# Design review: an antibody Fv against an Mth938-like domain-containing protein

## The starting design and its footprint

The starting design is an antibody Fv that sits across a partly helical face of its target, an Mth938-like domain-containing protein. All structures and binding changes here are computed, not measured.

Target sequence: MRLTEITYDSAQPVEGYGPGYFRIGGEVLEGACLISPWGAGPWGGLEDMAGPLALIDRIDVLFVGMGADVAHVPQAFRAALEEAGIGVEAMSSPAACRTYNVLLSEGRRVAIALLPV

Starting design: VH: QVQLVQSGAEVKKPGASVKVSCKGSGYDFTKHFSHWVRQAPGQRLEWIGEIIGFLHIIKYNQKFKGRVTLTVDISASTAYMELSSLRSEDTAVYYCARNDGKPGLDIWGQGTLVTVSS VL: DVVMTQSPLSLPVTPGEPASISCRSSQSLLSINGYNRLNWYLQKPGQSPQLLIYGASNRASGVPDRFSGSGSGTDFTLKISRVEAEDVGVYYCMQSYEFPYTFGQGTKVEIK

Predicted starting complex, target first:
Amino acid sequence: MRLTEITYDSAQPVEGYGPGYFRIGGEVLEGACLISPWGAGPWGGLEDMAGPLALIDRIDVLFVGMGADVAHVPQAFRAALEEAGIGVEAMSSPAACRTYNVLLSEGRRVAIALLPV
Amino acid sequence: QVQLVQSGAEVKKPGASVKVSCKGSGYDFTKHFSHWVRQAPGQRLEWIGEIIGFLHIIKYNQKFKGRVTLTVDISASTAYMELSSLRSEDTAVYYCARNDGKPGLDIWGQGTLVTVSS
Amino acid sequence: DVVMTQSPLSLPVTPGEPASISCRSSQSLLSINGYNRLNWYLQKPGQSPQLLIYGASNRASGVPDRFSGSGSGTDFTLKISRVEAEDVGVYYCMQSYEFPYTFGQGTKVEIK
């Protein structure tokens, strides 16, 4: 079942995760997902730049969760986002969730694009 | 090619409402913000708000909050701006615009003149 | 709201000569990732605005290289290295750092 896009009245922290899923705003998102202060939904992975690019001038940094461990972000993905004024920071997906929650609570302009663990 | 085509000019009385349409073509309408900007005669450009259907994000310039409603019809690839309780000061050309994968509004509609007069 | 102030408001120019337009914001437009959220537009007579520069210094697609942008933080400049007749119109700076997005007053460039 494909996840429905979710809209938030106020920013929601990532509440948890497990193999193949993330929990946020009381909902479970299966597979790769894009999470922002305004909502969450499915993400087509590292070849899908359209989702993150929709956040132009909304965020300063996108944290990219590479799954269980840190991995390299393709240069095309990074280049497109950085040209659009969005910084890209790659890390493991658990680290991305933790970093997002901390920076969100500090009022920072951030989002996460997550590959599942 | 990417285009934004707006509805035609409108003449309205004070207190009425106007709804301007903006039909997009040549791109995936659902993945781009639709921005609305107006320009009163002899005045600077003024940002009204923005909407994107993909993330259901709507943001309004607070100057217009309560009088402006932005909507999208994804199946028709059309954005709408409705401005209610019109005043003579709302006489302006209303533009829709979007960014194209980069900051800044690089695609603009042709503009819609809305004239509010007694 | 962030106030954008342009100078000059009217700029008569001679074809072939350089032109320079200043834009100052009431607060810094420099994002934490080092990106300046400042854009420049040209509105030619009777036309919709067209994007010239984004991120303070990046030329939009199709914009001639005689146009360049510079500056950071609160002070920004648009330069035209050699003005051509087709460059007449009103130039606007716009900030996209903070809602609502706001424009400068405009600088009318015309051939004298």

Numbering is sequential along each chain, not by an antibody scheme. VH Phe33 and CDR-H2 lay hydrophobic side chains against target Gly51, Ala54, Leu55 and Trp38, while VH Pro103 rests on target Ile56 and Ala84. The neighboring surface is charged: VH Glu50 pairs with target Arg58, and VL supplies polar partners for target Asp57 and Asp60. Each trial modifies the template, meaning the best design so far, and is judged against it.

## CDR-H2 and the flanking loops

Trial 1 evaluates VH G53A, and the predicted verdict is strongly beneficial. Neither residue keeps a steady contact with the target, but the pose shifts. VH Lys31 trades packing on target Ala50 for a salt bridge to Asp48, VH Phe54 reaches target Ala54, and VH Ile52 replaces Phe33 against target Arg58. Alanine allows fewer backbone conformations than glycine, so it may act by shaping the loop. This variant becomes the template.

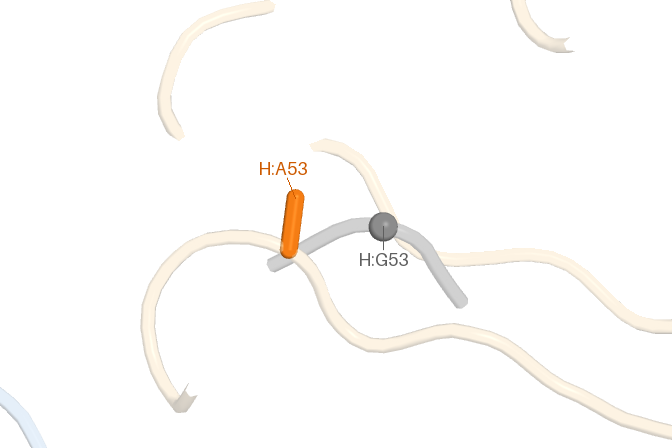
VH G53A, with the old side chain gray and the new one orange; target residues, blue in other close-ups, are too distant to draw. Each close-up shows one of several predicted models, with close polar atoms joined by dashes; a bond that most other predictions lack is treated as absent in the text.

In trial 2, what VH K31R + VL S31N does to predicted binding is improve it. VH Arg31 keeps the salt bridge to target Asp48 and adds a hydrogen bond to the Pro42 backbone. VL Asn31 retains serine's contacts with target Asp60 and also bonds to the Gly85 backbone. Greater reach plausibly helps at either site, though their contributions cannot be separated. Both substitutions carry forward.

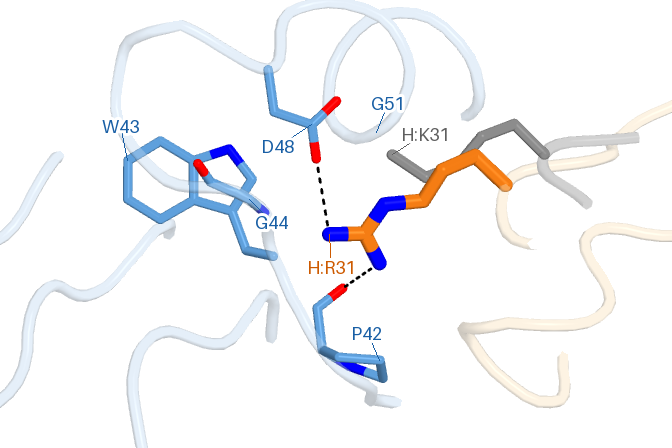
VH K31R beside target Pro42, Gly44 and Asp48.

In trial 3, VH L105V + VL F99L appears beneficial to modeled binding. VH position 105 has no lasting target contact before or after, and VL Leu99 lies against target Arg58 as phenylalanine did. Elsewhere, VH Arg31, VH Lys59 and VL Arg37 gain packing on target Pro42, Trp38 and Asp57 respectively, while CDR-H2 loses contacts with target Leu3. The gain may reflect this resettling. Both substitutions enter the template.

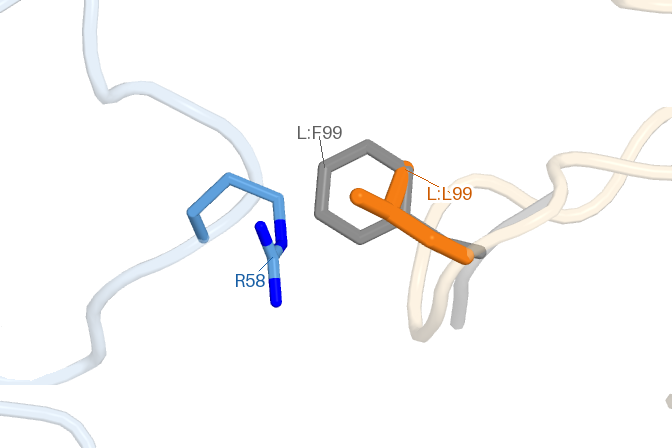
VL F99L beside target Arg58.

## The acidic patch and the Pro42 edge

When VL N31E + VL L99G is modeled in trial 4, the complex is severely destabilized. No reliable pose emerges, so only the old contacts offer clues. VL Asn31 bonds to target Asp60, which glutamate would probably repel, and glycine removes the side chain that meets target Arg58. Neither substitution is kept.

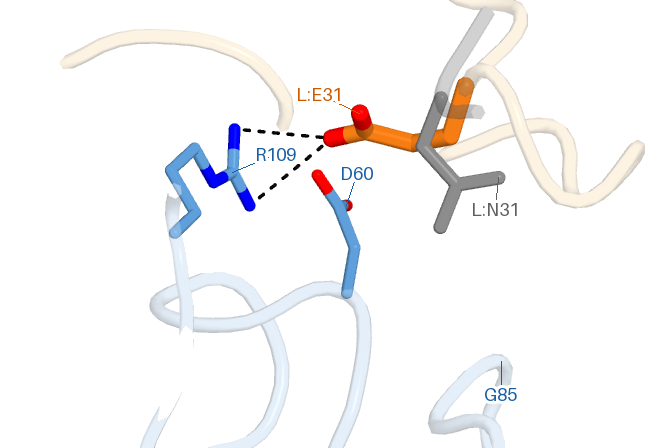
VL N31E with target Asp60, Gly85 and Arg109.

In trial 5, the in silico affinity of VH R31Y + VL R37N falls far below the template's, and the variant cannot be placed with confidence. In the template, VL Arg37 forms a salt bridge with target Asp57 and bonds to the backbones of Ile56 and Ala84. Short, neutral asparagine is unlikely to do all this, although losing VH Arg31 at target Pro42 may also matter.

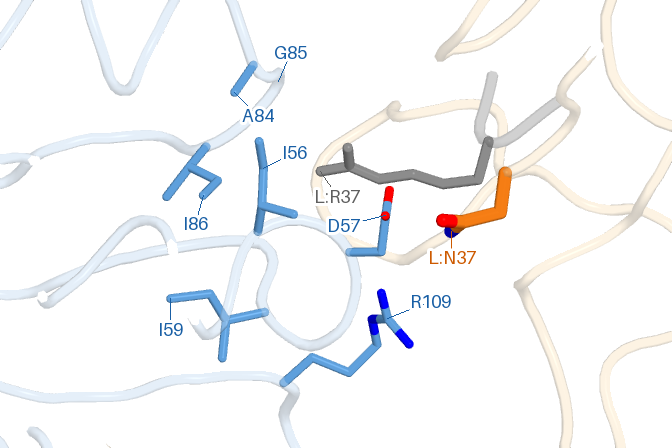
VL R37N, laid onto the template's pose, among target Ile56, Asp57, Ala84 and Arg109.

Think of trial 6, VH R31L + VL Y54F, as a large downgrade to predicted binding. The pose is again uncertain. Leucine lacks the donors that VH Arg31 offers target Pro42, and phenylalanine lacks the hydroxyl that the framework residue VL Tyr54 offers target Glu83. Either missing hydrogen bond could contribute, and the template stands.

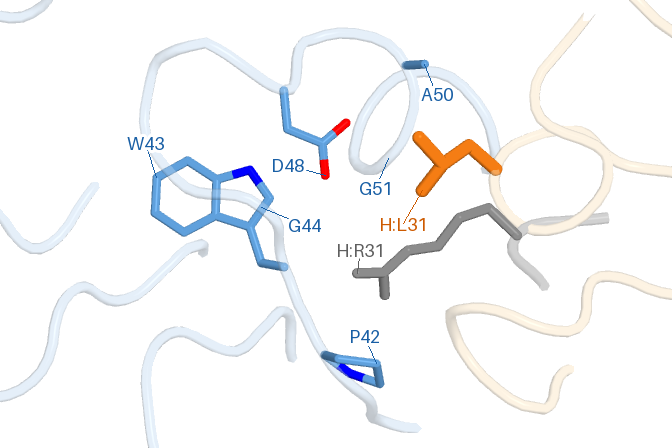
VH R31L, laid onto the template's pose, near target Pro42 and Asp48.

## The helical face

Trial 7 evaluates VH F33V + VH G101V, and the computed verdict is detrimental. VH Val33 still meets target Ala54, and VH Val101 packs against target Ala50 where glycine only grazed Leu53. However, VH Asn99 loses its hydrogen bond to the target Leu53 backbone, and packing on target Gly41 and Pro42 is lost. The new contacts apparently do not repay those losses.

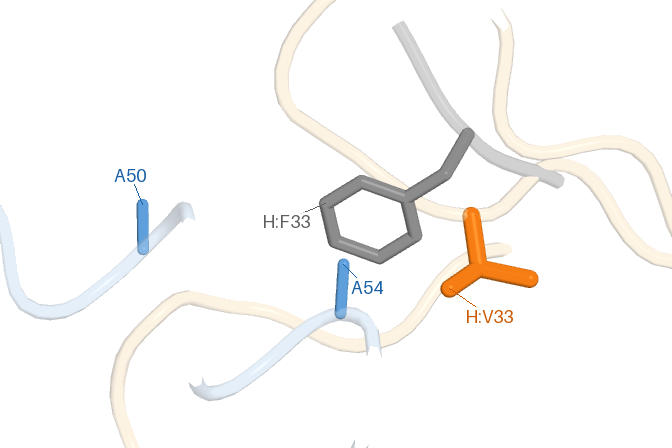
VH F33V with target Ala50 and Ala54.

In trial 8, what VH P103L + VL Y35H does to predicted binding is reduce it sharply. VL His35 preserves tyrosine's packing on target Ala84 and Gly85, whereas VH Leu103 gives up proline's seat on target Ile56 and Ala84. This points toward the loss of proline, whose ring may also shape CDR-H3, but neither substitution is tested alone.

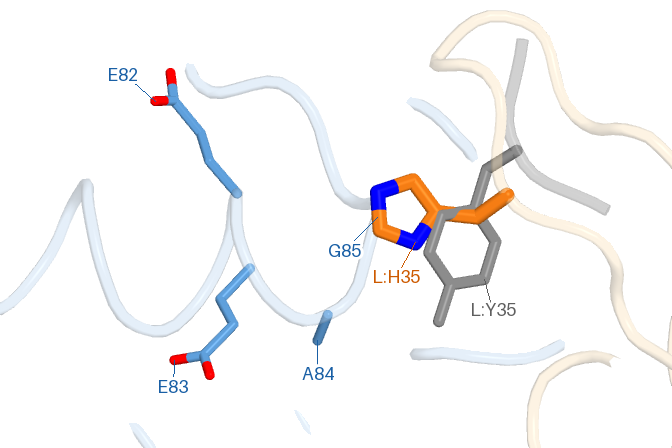
VL Y35H beside target Glu83, Ala84 and Gly85.

In trial 9, VH R31Y + VH A53G appears highly detrimental to modeled binding. VH Tyr31 lies on target Ala50 and Gly51 instead of bonding to Pro42. VH position 53 still makes no steady contact, but the pose moves, and VH Leu55 loses its backbone bond to target Ala40 and its packing on Leu34 and Gly41. This fits a structural role for VH Ala53, though the tyrosine may share the blame.

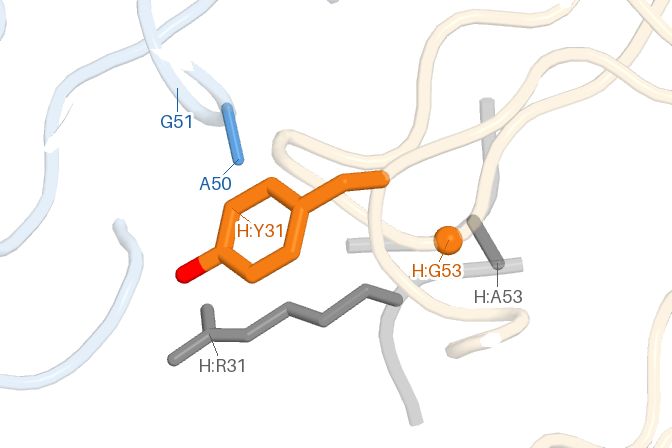
VH R31Y + VH A53G near target Ala50 and Gly51, with the template laid onto the new pose.

## The strand beside Trp38 and the CDR3 loops

When VH H56D + VH N99W is modeled in trial 10, the complex is greatly destabilized. VH Asp56, like histidine, only brushes target Trp38. VH Trp99 forfeits asparagine's bond to the target Leu53 backbone without finding a stable replacement, and VH Pro103 leaves target Ile56. The bulky ring may disturb CDR-H3, but a cost from the new negative charge cannot be excluded.

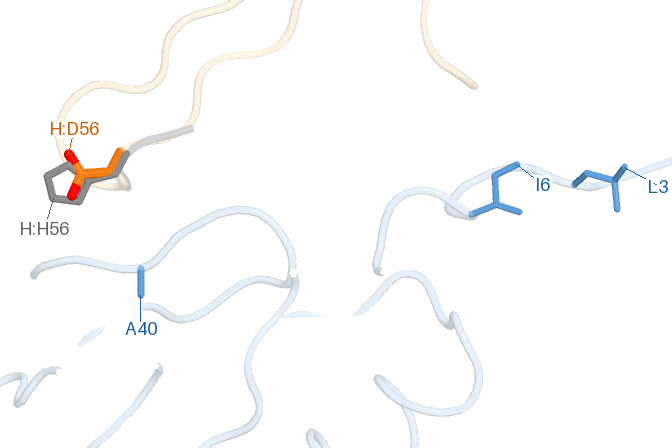
VH H56D with target Leu3, Ile6 and Ala40.

In trial 11, the in silico affinity of VH H56N + VL Y97F is about on par with the template's. VH Asn56 skims target Trp38 and Ala40 as histidine does. VL Phe97 loses packing on target Arg109 but keeps the hydrogen bond, which uses the binder's backbone and needs no hydroxyl. The bond from VL Tyr54 to target Glu83 also disappears, suggesting that it is dispensable here. The template is unchanged.

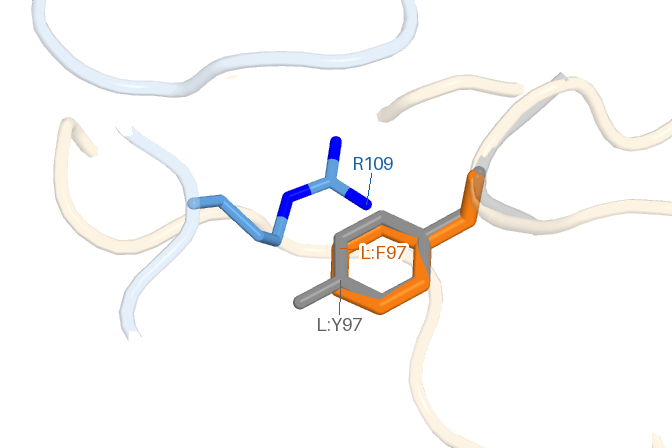
VL Y97F beside target Arg109.

Think of trial 12, VH H56W, as a major downgrade to predicted binding. Tryptophan adds only a glancing contact with target Thr4 to those with Trp38 and Ala40. Meanwhile, VH Arg31 and VL Tyr97 lose packing on target Pro42 and Arg109 respectively. This substitution stands alone, so even a position with little contact can matter, perhaps because extra bulk alters how the Fv seats.

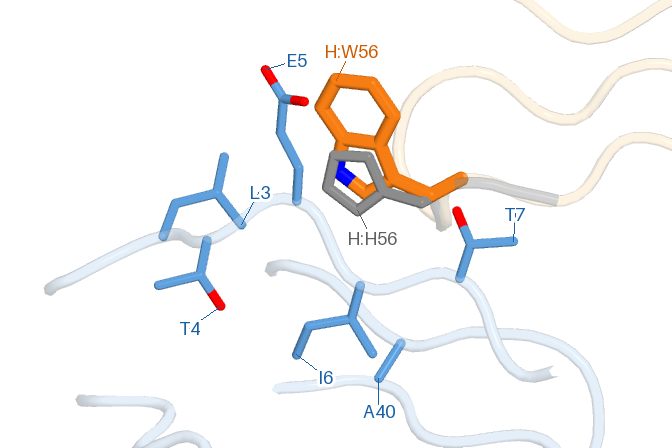
VH H56W near target Leu3 through Thr7 and Ala40.

Trial 13 evaluates VH R31K + VL L99F, and the predicted verdict is detrimental. Both substitutions restore starting residues. VH Lys31 loses arginine's hold on target Pro42 and scarcely reaches Gly44 and Asp48, while VL Phe99 still covers target Arg58. CDR-H2 regains contacts with target Leu3 as VH Lys59 leaves target Trp38. The result agrees with trials 2 and 3 without isolating either position.

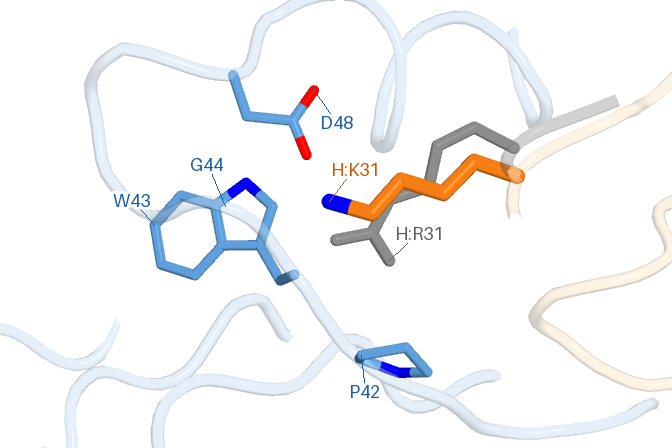
VH R31K with target Pro42, Gly44 and Asp48.

In trial 14, what VH L55S + VH N99R does to computed binding is weaken it greatly, leaving no trustworthy pose. In the template, VH Leu55 nestles among target Leu34, Ala40, Gly41 and Leu55, a surface that small, polar serine probably cannot cover. Arginine may also be too long to reproduce the bond from VH Asn99 to target Leu53.

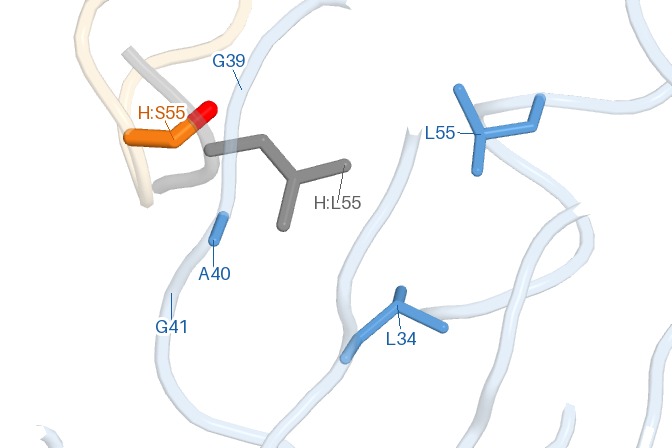
VH L55S, laid onto the template's pose, with target Leu34, Ala40, Gly41 and Leu55.

In trial 15, VH I57T + VL L99V appears strongly detrimental to modeled binding. VH Thr57 keeps isoleucine's contact with target Trp38 but not Gly39, and VL Val99 no longer holds against target Arg58. Both side chains are smaller, so lost reach is a plausible cause at either site.

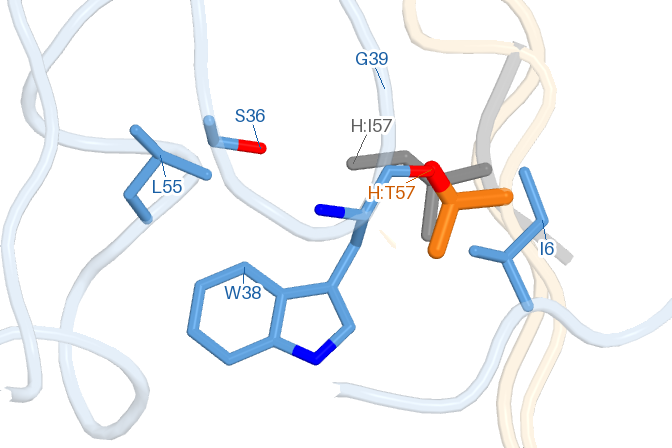
VH I57T beside target Trp38 and Gly39.

When VH L55V + VH H56F is modeled in trial 16, the complex is heavily destabilized. VH Val55 retains only target Leu34 from leucine's contacts and loses the backbone bond to Ala40. VH Phe56 packs against target Glu5 and Ile6, where histidine hovered near Trp38 and Ala40. Valine may fit poorly, or the ring may draw the loop off the strand. Neither substitution is kept.

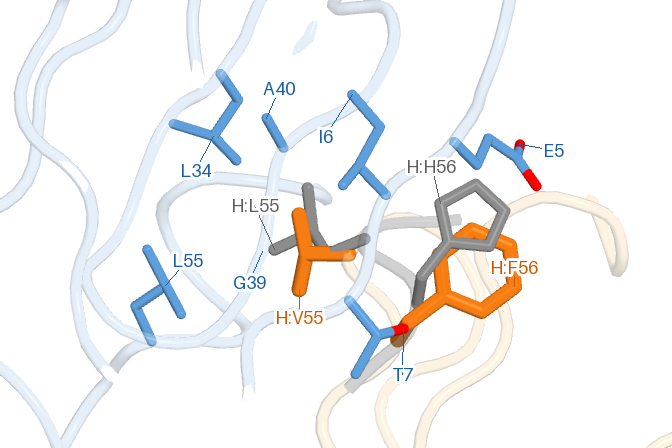
VH L55V + VH H56F with target Glu5, Ile6, Leu34 and Ala40.

## The whole interface

The best design is the template from trial 3, carrying VH K31R + VH G53A + VH L105V + VL S31N + VL F99L. It is predicted to bind far better than the start, with a confidently modeled interface.

Final design: VH: QVQLVQSGAEVKKPGASVKVSCKGSGYDFTRHFSHWVRQAPGQRLEWIGEIIAFLHIIKYNQKFKGRVTLTVDISASTAYMELSSLRSEDTAVYYCARNDGKPGVDIWGQGTLVTVSS VL: DVVMTQSPLSLPVTPGEPASISCRSSQSLLNINGYNRLNWYLQKPGQSPQLLIYGASNRASGVPDRFSGSGSGTDFTLKISRVEAEDVGVYYCMQSYELPYTFGQGTKVEIK

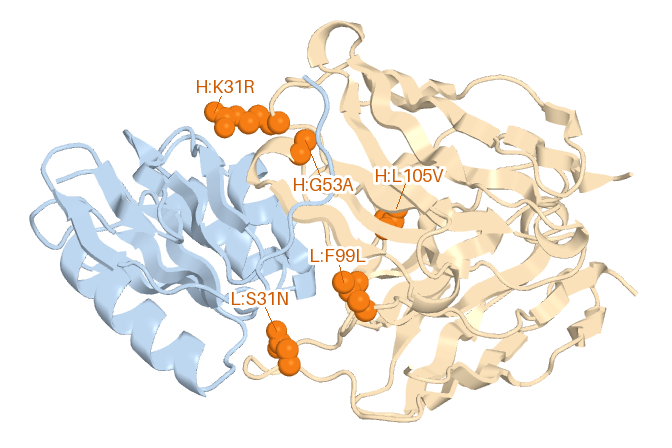
The final complex, with the target pale blue, the binder pale orange and side chains that differ from the start as orange spheres.

The predictions favor closely fitted hydrophobic side chains: VH Leu55 and Ile57 along the target strand beside Trp38, VH Phe33 and Pro103 on the helices, and VL Leu99 against target Arg58. Behind these contacts, alanine is preferred to glycine at VH position 53, the only gain traced to a single substitution.

They also favor hydrogen-bond donors that reach the target's backbone: VH Arg31 at Pro42, VH Asn99 at Leu53, and VL Asn31 and Arg37, which additionally engage target Asp60 and Asp57 respectively.

The predictions argue against trimming the hydrophobic contacts, replacing either arginine, or placing an acid beside target Asp60, although these warnings rest on paired substitutions. At VH position 56 they favor histidine or asparagine over larger aromatic side chains, most clearly tryptophan.